# Mutating a nanobody against a Nocardioides immunity protein

The starting design, a 113-residue nanobody, had no well-defined way of sitting on its target, a contact-dependent growth inhibition system immunity protein from Nocardioides (possibly just one domain of it).

Target sequence: MPTLSEFVAGFLHQDWPDDFATVDDVAREYLALEPHKASTLARDVRTLLDGDHSEDDLRRILEGLGSQYWPPGDGITHREYLQGLLRIAETGGPASRE

Starting nanobody: DVQLQASGGGSVQAGGSLRLSCVASQNLLRLFGLGWYRQVPGSQRERVALITRFSTSYAGSVEGRFTISRDNAKNSIYLQMNNLKPEDSAVYYCRARKLQVYWGQGTQVTVSS

Computed backbone of the complex, before any changes:
Amino acid sequence: MPTLSEFVAGFLHQDWPDDFATVDDVAREYLALEPHKASTLARDVRTLLDGDHSEDDLRRILEGLGSQYWPPGDGITHREYLQGLLRIAETGGPASRE
Amino acid sequence: DVQLQASGGGSVQAGGSLRLSCVASQNLLRLFGLGWYRQVPGSQRERVALITRFSTSYAGSVEGRFTISRDNAKNSIYLQMNNLKPEDSAVYYCRARKLQVYWGQGTQVTVSS
């Protein structure tokens, strides 16, 4: 999962709330800078979602990649976060939300 | 290396308005963490507003009164401050990140009761 690892380690660091308005903006800004990585990010996230993973497995995988984002703080599960991330990656960069 | 130049501060009566400007030495589209912070003597800097390409975020104490905006062609961000209160008095700093965080030199806002 090289693209997901790069995204998480580089952009979801402990200070990410100082740099971005929402967690969804983290992904959108990443893809605005790296639009050619949208398909590989989607592939990596889809591979993770399609695996036989519990919530605790997904938490551990994301934390092991270096994520400092805590989805329950926003009232969502790790799976729900990854599903939203997949949707952002599949719709591509900054202009493609709808 | 990013340089940030803040301006637009001044003195106003409570209920008044001010507009702050911050000009960056680089293209805003290469920067992150664009926003405004403020600091009173003896306190830590506090976040006031952030802006990305897609969204804005505000401290609860200023929401509904302050508006952050950006003009990518002018490499500038702005803070429109309406209905100012004495507790808004502070030095206001613009902020940006590239590899590290960069701060403007600050602009003083003073609100009289």
């Amino acid at each position: 999962m090289p693209t997901l690892s790069e995204f998480v380690a580089g952009f979801l660091h402990q200070d990410w709330p100082d740099d971005f308005a929402t967690v969804d903006d983290v992904a959108r800004e990443y893809l605005a800078l790296e639009p050619h990585k949208a398909s590989t990010l989607a592939r990596d996230v889809r591979t993770l979602l399609d695996g036989d993973h519990s919530e605790d497995d997904l938490r551990r995988i994301l934390e092991g990649l270096g994520s400092q984002y805590w989805p329950p703080g926003d009232g969502i599960t790790h799976r729900e976060y990854l599903q939203g991330l997949l949707r952002i990656a599949e719709t591509g960069g900054p202009a493609s939300r709808e | 290396d990013v340089q940030l130049q803040a301006s637009g501060g001044g003195s106003v009566q409570a209920g008044g308005s001010l507009r702050l400007s911050c000009v960056a030495s680089q293209n805003l589209l290469r920067l992150f963490g664009l926003g405004w912070y403020r600091q009173v003597p003896g306190s830590q800097r506090e976040r006031v507003a952030l802006i990305t390409r897609f969204s804005t975020s505000y401290a609860g104490s200023v929401e509904g009164r302050f508006t952050i905006s950006r003009d990518n062609a002018k490499n500038s961000i702005y803070l429109q401050m309406n209905n100012l209160k004495p507790e808004d008095s502070a030095v206001y700093y613009c902020r940006a990140r590239k590899l590290q965080v960069y701060w403007g030199q600050g602009t003083q806002v003073t609100v009289s009761s």

All structures and binding effects here were computed rather than measured, so they may be mistaken. Each variant was built on and compared with the template, meaning the best design so far. Numbering is sequential along each chain and follows no antibody scheme.

## Variant 1

Gly33Arg, Thr52Arg and Arg95Asn, one in each CDR, were predicted to be harmful. Neither this variant nor the start docked reliably, so no contacts could explain the difference.

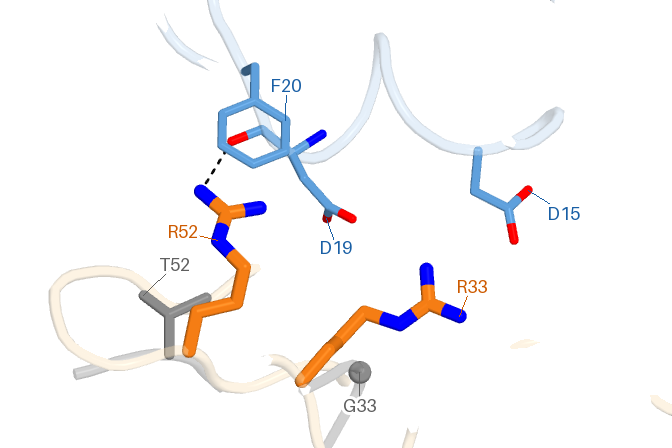
Thr52Arg and Gly33Arg with target Asp15, Asp19 and Phe20, the old binder overlaid on the new pose (old side chains gray, new orange, target blue). Dashes in these pictures mark polar contacts in a single prediction; some don't hold up in repeat predictions, and the text doesn't count them.

## Variant 2

Phe32Tyr, Leu50Gln and Arg53Lys weakened the modelled interaction. The first two added polarity, but with the placement still uncertain, the cause was unclear. The start remained the template.

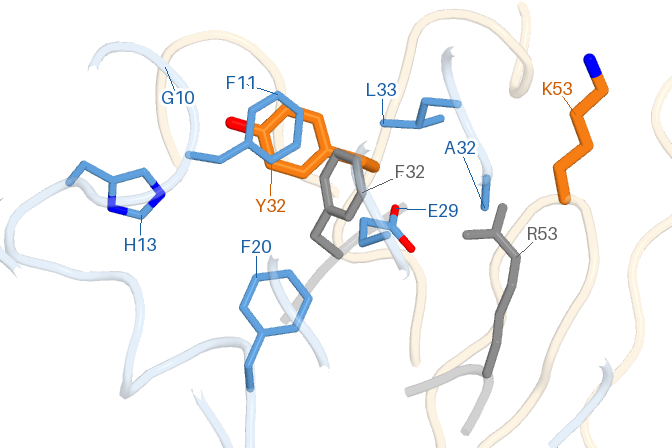
Phe32Tyr and Arg53Lys with target Phe11, Phe20, Glu29 and Leu33.

## Variant 3

Leu31Met, Phe32Leu and Lys98Tyr were predicted to be helpful and entered the template. The nanobody now docked in a defined way, with Leu32 in CDR1 against target Phe20 and Glu29. Its Met31 and Tyr98 made no lasting contact. Leucine may have fitted there better than a rigid ring, though no mutation was tested alone.

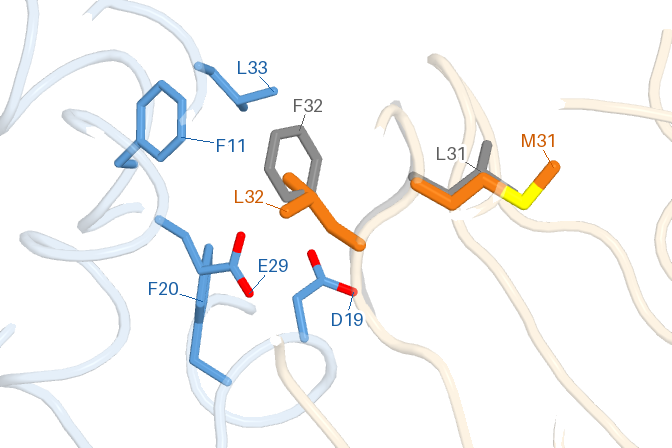
Phe32Leu and Leu31Met with target Phe11, Phe20 and Glu29.

## Variant 4

With Leu29Ile, Phe54Tyr and Arg95Gln, the modelled interaction became much weaker and lost its defined placement. In the template, Arg95 formed a salt bridge with target Asp19 and a hydrogen bond to the target's Asp18 backbone. Neutral glutamine could not supply that charge pairing, a plausible cost. However, the binder's Phe54 had also rested on target Arg28 and Glu29, and its Leu29 had grazed target Leu33.

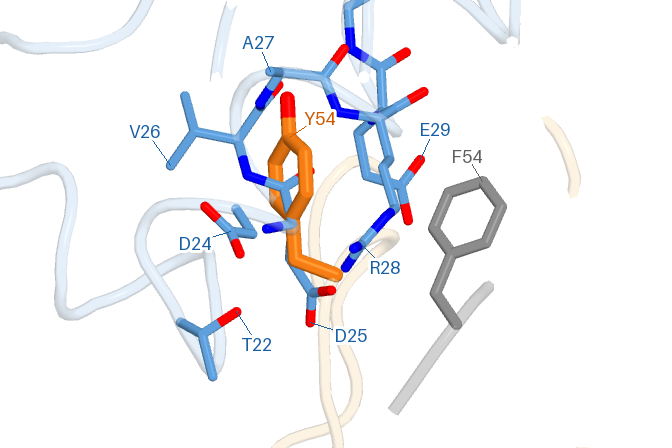
Phe54Tyr, overlaid on the template's pose, with target Asp25, Arg28 and Glu29.

## Variant 5

Leu32Ala, Gly33Val and Ser55Asp were predicted to be very damaging, leaving no reliable complex. Alanine probably could not fill Leu32's place against target Phe20 and Glu29. The binder's Ser55 had hydrogen-bonded to target Asp25, which might repel an aspartate. Its Gly33 had shared a backbone hydrogen bond with target Asp19, but valine's effect could not be separated out.

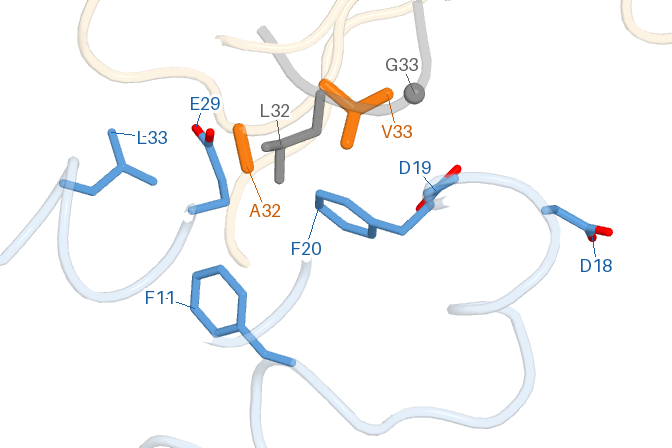
Leu32Ala and Gly33Val with target Asp19, Phe20 and Glu29.

## Variant 6

Leu50Met, Phe54Ile and Arg95Trp were predicted to weaken binding greatly, and docking became uncertain. The binder's Leu50 had lain across target Asp19, Phe20 and Ala21, and its Phe54 against target Arg28 and Glu29. Reshaping these CDR2 side chains may have mattered, as may again removing the positive charge opposite target Asp19.

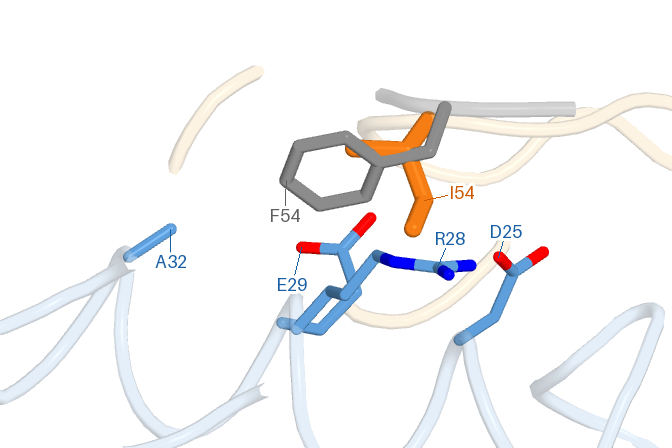
Phe54Ile, overlaid on the template's pose, with target Arg28 and Glu29.

## Variant 7

Together, Arg30Asn, Leu50Phe and Arg53His were predicted to be very harmful, with no settled binding mode. The template's Arg53 had touched target Ala32 and formed a salt bridge with target Glu29, which a shorter, mostly neutral histidine was unlikely to keep. Phenylalanine may also have crowded binder position 50. The binder's Arg30 had only brushed target Leu33.

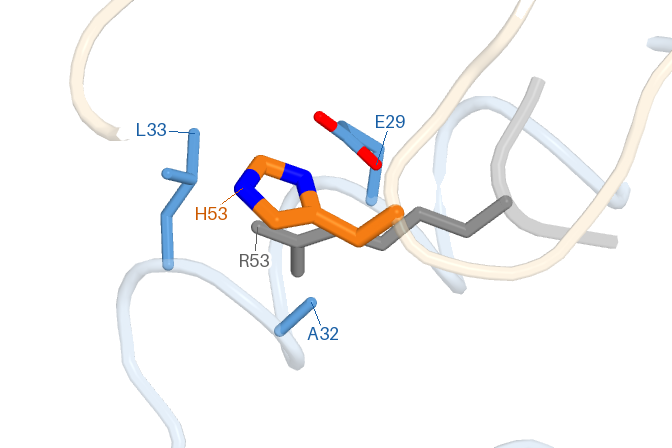
Arg53His with target Glu29, Ala32 and Leu33.

## Variant 8

Leu32Tyr, Phe54Asn and Ser57Leu made the modelled interaction far weaker and its geometry uncertain. Two nonpolar side chains beside target Glu29 became more polar, while a small serine against target Ala21 became bulkier. Any of these could have disturbed the fit.

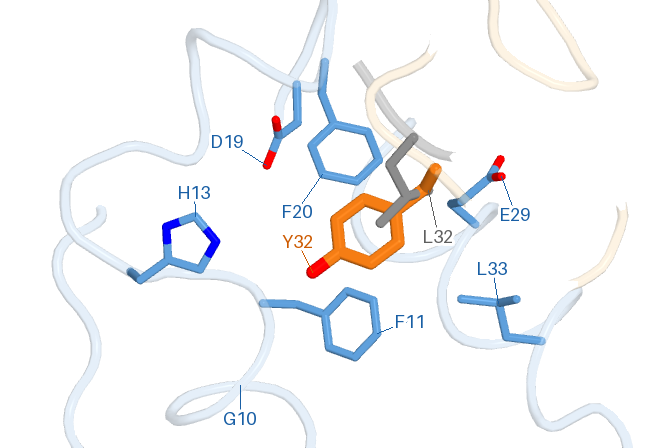
Leu32Tyr with target Phe11, Phe20, Glu29 and Leu33.

## Variant 9

Leu32Ile, Leu50Phe and Phe54Met were predicted to be highly damaging, and no dependable placement remained. All three positions had been pressed against the target and all stayed hydrophobic, suggesting that shape mattered around target Phe20 and Glu29. Variant 3 was still the template.

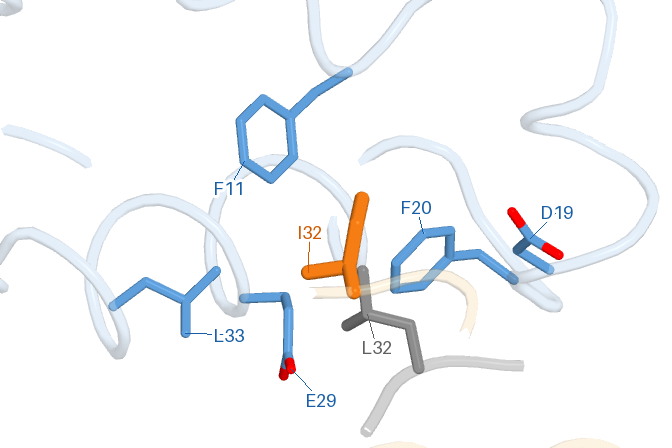
Leu32Ile with target Phe11, Phe20 and Glu29.

## Variant 10

Gly33Val, Arg53Ile and Leu99Ser were predicted to strengthen binding and were carried forward. Binder position 33 traded its backbone hydrogen bond for packing against target Asp19 and Phe20. The new Ile53 gave up the salt bridge to target Glu29 but kept its backbone hydrogen bond there, and lay against target Leu33 as well as Ala32. Unlike the leucine it replaced, Ser99 reached target Gly10 and Phe11.

The whole nanobody shifted. Its Leu32 gained target Phe11, and its Thr52 met and hydrogen-bonded to target Glu29. Its Leu50 left target Phe20 and Ala21, and its Arg47 lost a hydrogen bond to the target's Pro17 backbone. Better coverage of nonpolar surface probably outweighed these losses, though no single mutation could be credited.

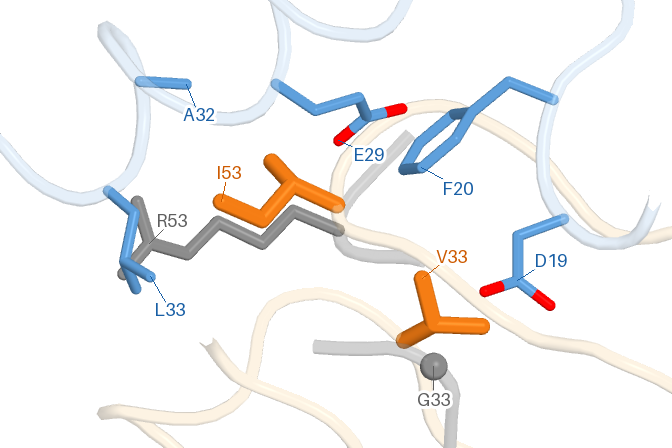
Arg53Ile and Gly33Val with target Asp19, Phe20, Glu29, Ala32 and Leu33, the old binder overlaid on the new pose.

## Variant 11

On its own, Ile53Lys was predicted to be harmful and was dropped. The backbone hydrogen bond to target Glu29 survived, but contact with target Ala32 and Leu33 disappeared and no salt bridge formed. That nonpolar patch apparently suited isoleucine better than a flexible, charged chain.

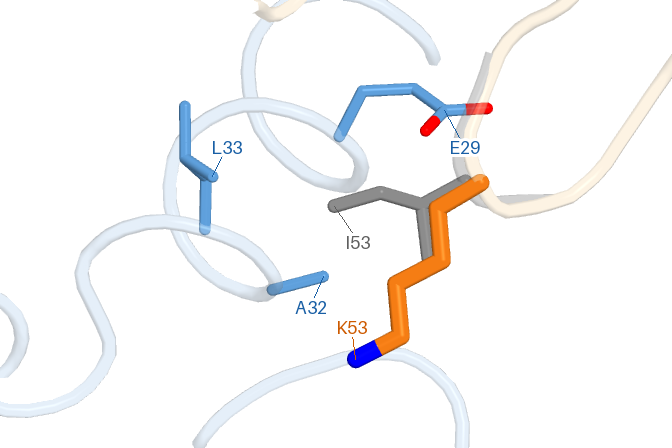
Ile53Lys with target Glu29, Ala32 and Leu33.

## Variant 12

With Leu29Ser, the modelled interaction got stronger, and this variant became the template. Both side chains merely skimmed target Leu33, so the contacts did not explain the gain.

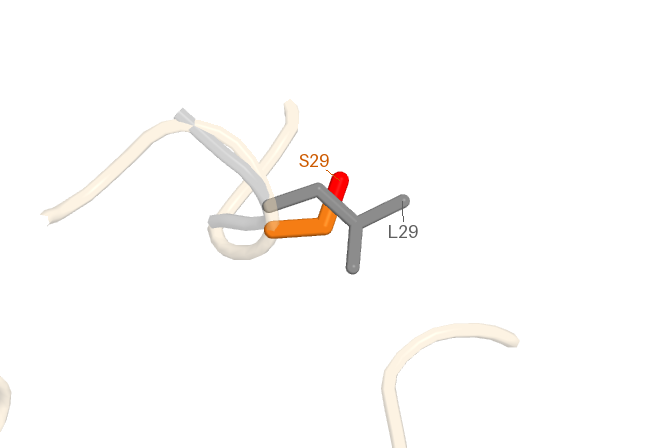
Leu29Ser, with no target residue close enough to be drawn.

## Variant 13

Tyr98Met was predicted to weaken binding sharply, and the defined complex was lost. Although uninvolved when first introduced, the binder's Tyr98 by now sat against target Phe11 and Leu33 and hydrogen-bonded to target Glu34. Methionine had neither the ring nor the hydroxyl, which likely explained the loss.

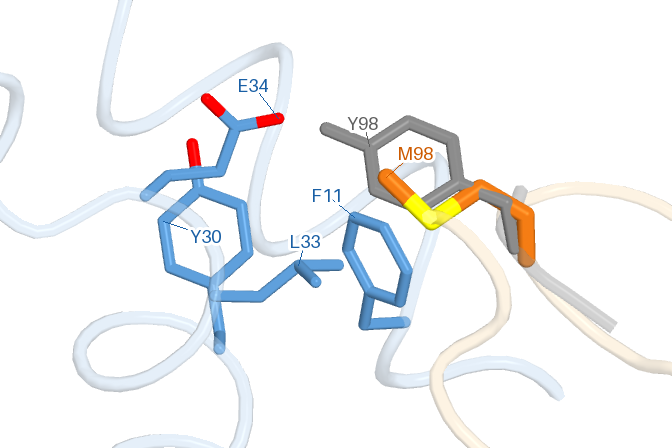
Tyr98Met with target Phe11, Tyr30, Leu33 and Glu34.

## Variant 14

Arg97Leu was predicted to be very damaging and was not kept. Arginine had lain against target His13 and hydrogen-bonded to it, whereas leucine hardly reached target His13 or Asp19. The binder's Ser99 also came away from target Gly10 and Phe11, suggesting that Arg97 helped hold this stretch of CDR3 in place.

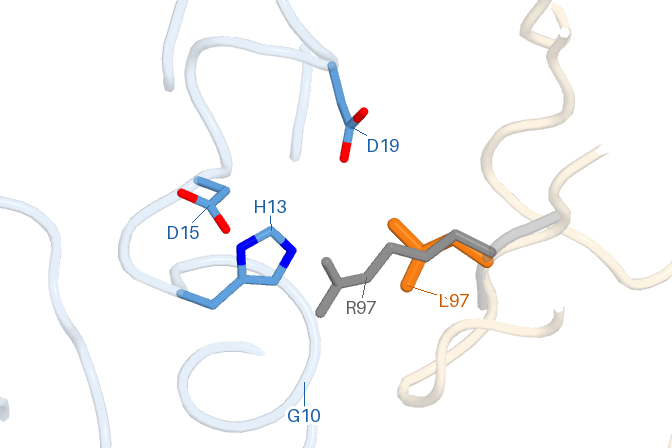
Arg97Leu with target Gly10, His13, Asp15 and Asp19.

## Variant 15

Phe54Leu, Ser99Tyr and Val101Asp were predicted to be advantageous and joined the template. Leu54 kept the contacts with target Glu29 and Ala32, backbone hydrogen bond included, and added target Arg28. The binder's Tyr99 still covered target Gly10 and Phe11 and gained a hydrogen bond to target Glu6, plausibly through its longer reach. Binder position 101 made no consistent contact before or after. Either new contact may have helped, but neither was isolated.

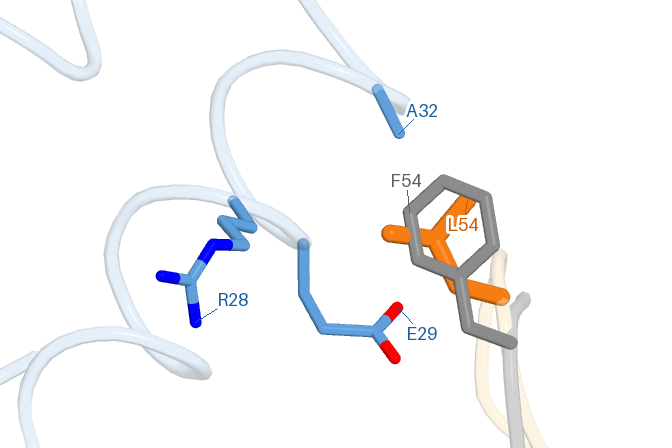
Phe54Leu with target Arg28, Glu29 and Ala32.

## Variant 16

Ile53Trp, Arg95Tyr and Arg97Ser left the modelled interaction much weaker, without a clear placement. The binder lost the arginines that had engaged target Asp19 and His13, and tryptophan may have been too large beside target Ala32 and Leu33.

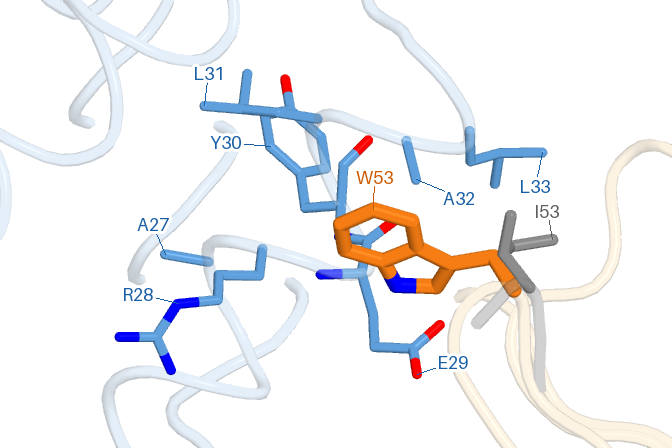
Ile53Trp, overlaid on the template's pose, with target Glu29, Ala32 and Leu33.

## The final design and what the target wants

Variant 15 was the best overall, with a confidently modelled interface and far better predicted binding than the start. It carried Leu29Ser, Leu31Met, Phe32Leu, Gly33Val, Arg53Ile, Phe54Leu, Lys98Tyr, Leu99Tyr and Val101Asp.

Final sequence: DVQLQASGGGSVQAGGSLRLSCVASQNLSRMLVLGWYRQVPGSQRERVALITILSTSYAGSVEGRFTISRDNAKNSIYLQMNNLKPEDSAVYYCRARYYQDYWGQGTQVTVSS

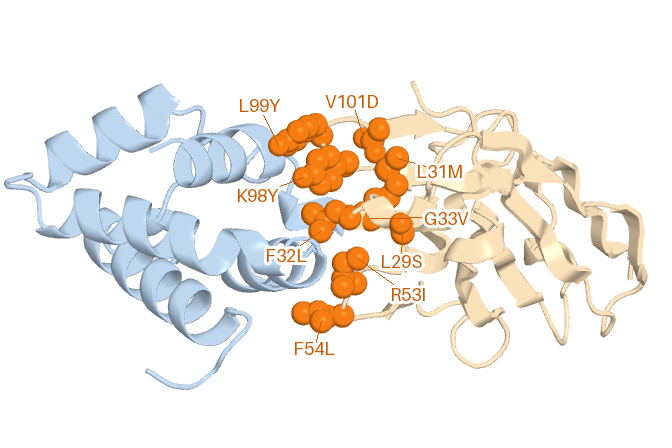
The final complex, with the target pale blue, the binder pale orange and side chains that differ from the start as orange spheres.

The predictions favored aliphatic side chains in CDR1 and CDR2. The binder's Leu32 sat among target Phe11, Phe20, Glu29 and Leu33, its Val33 and Leu50 beside target Asp19, and its Ile53 and Leu54 along the target helix bearing Glu29 and Ala32. Its Thr52 hydrogen-bonded to target Glu29, and its framework Arg47 to the target's Asp18 backbone.

In CDR3, they favored arginines at 95 and 97 to engage target Asp19 and His13, respectively, and tyrosines at 98 and 99 to cover target Phe11 while hydrogen-bonding to target Glu34 and Glu6.

The clearest binder mutations to avoid, each predicted to be harmful alone, were Tyr98Met, Arg97Leu and, less severely, Ile53Lys. The predictions also disfavored replacing the binder's Leu32, Leu50 or Arg95, although that evidence came only from combined mutations.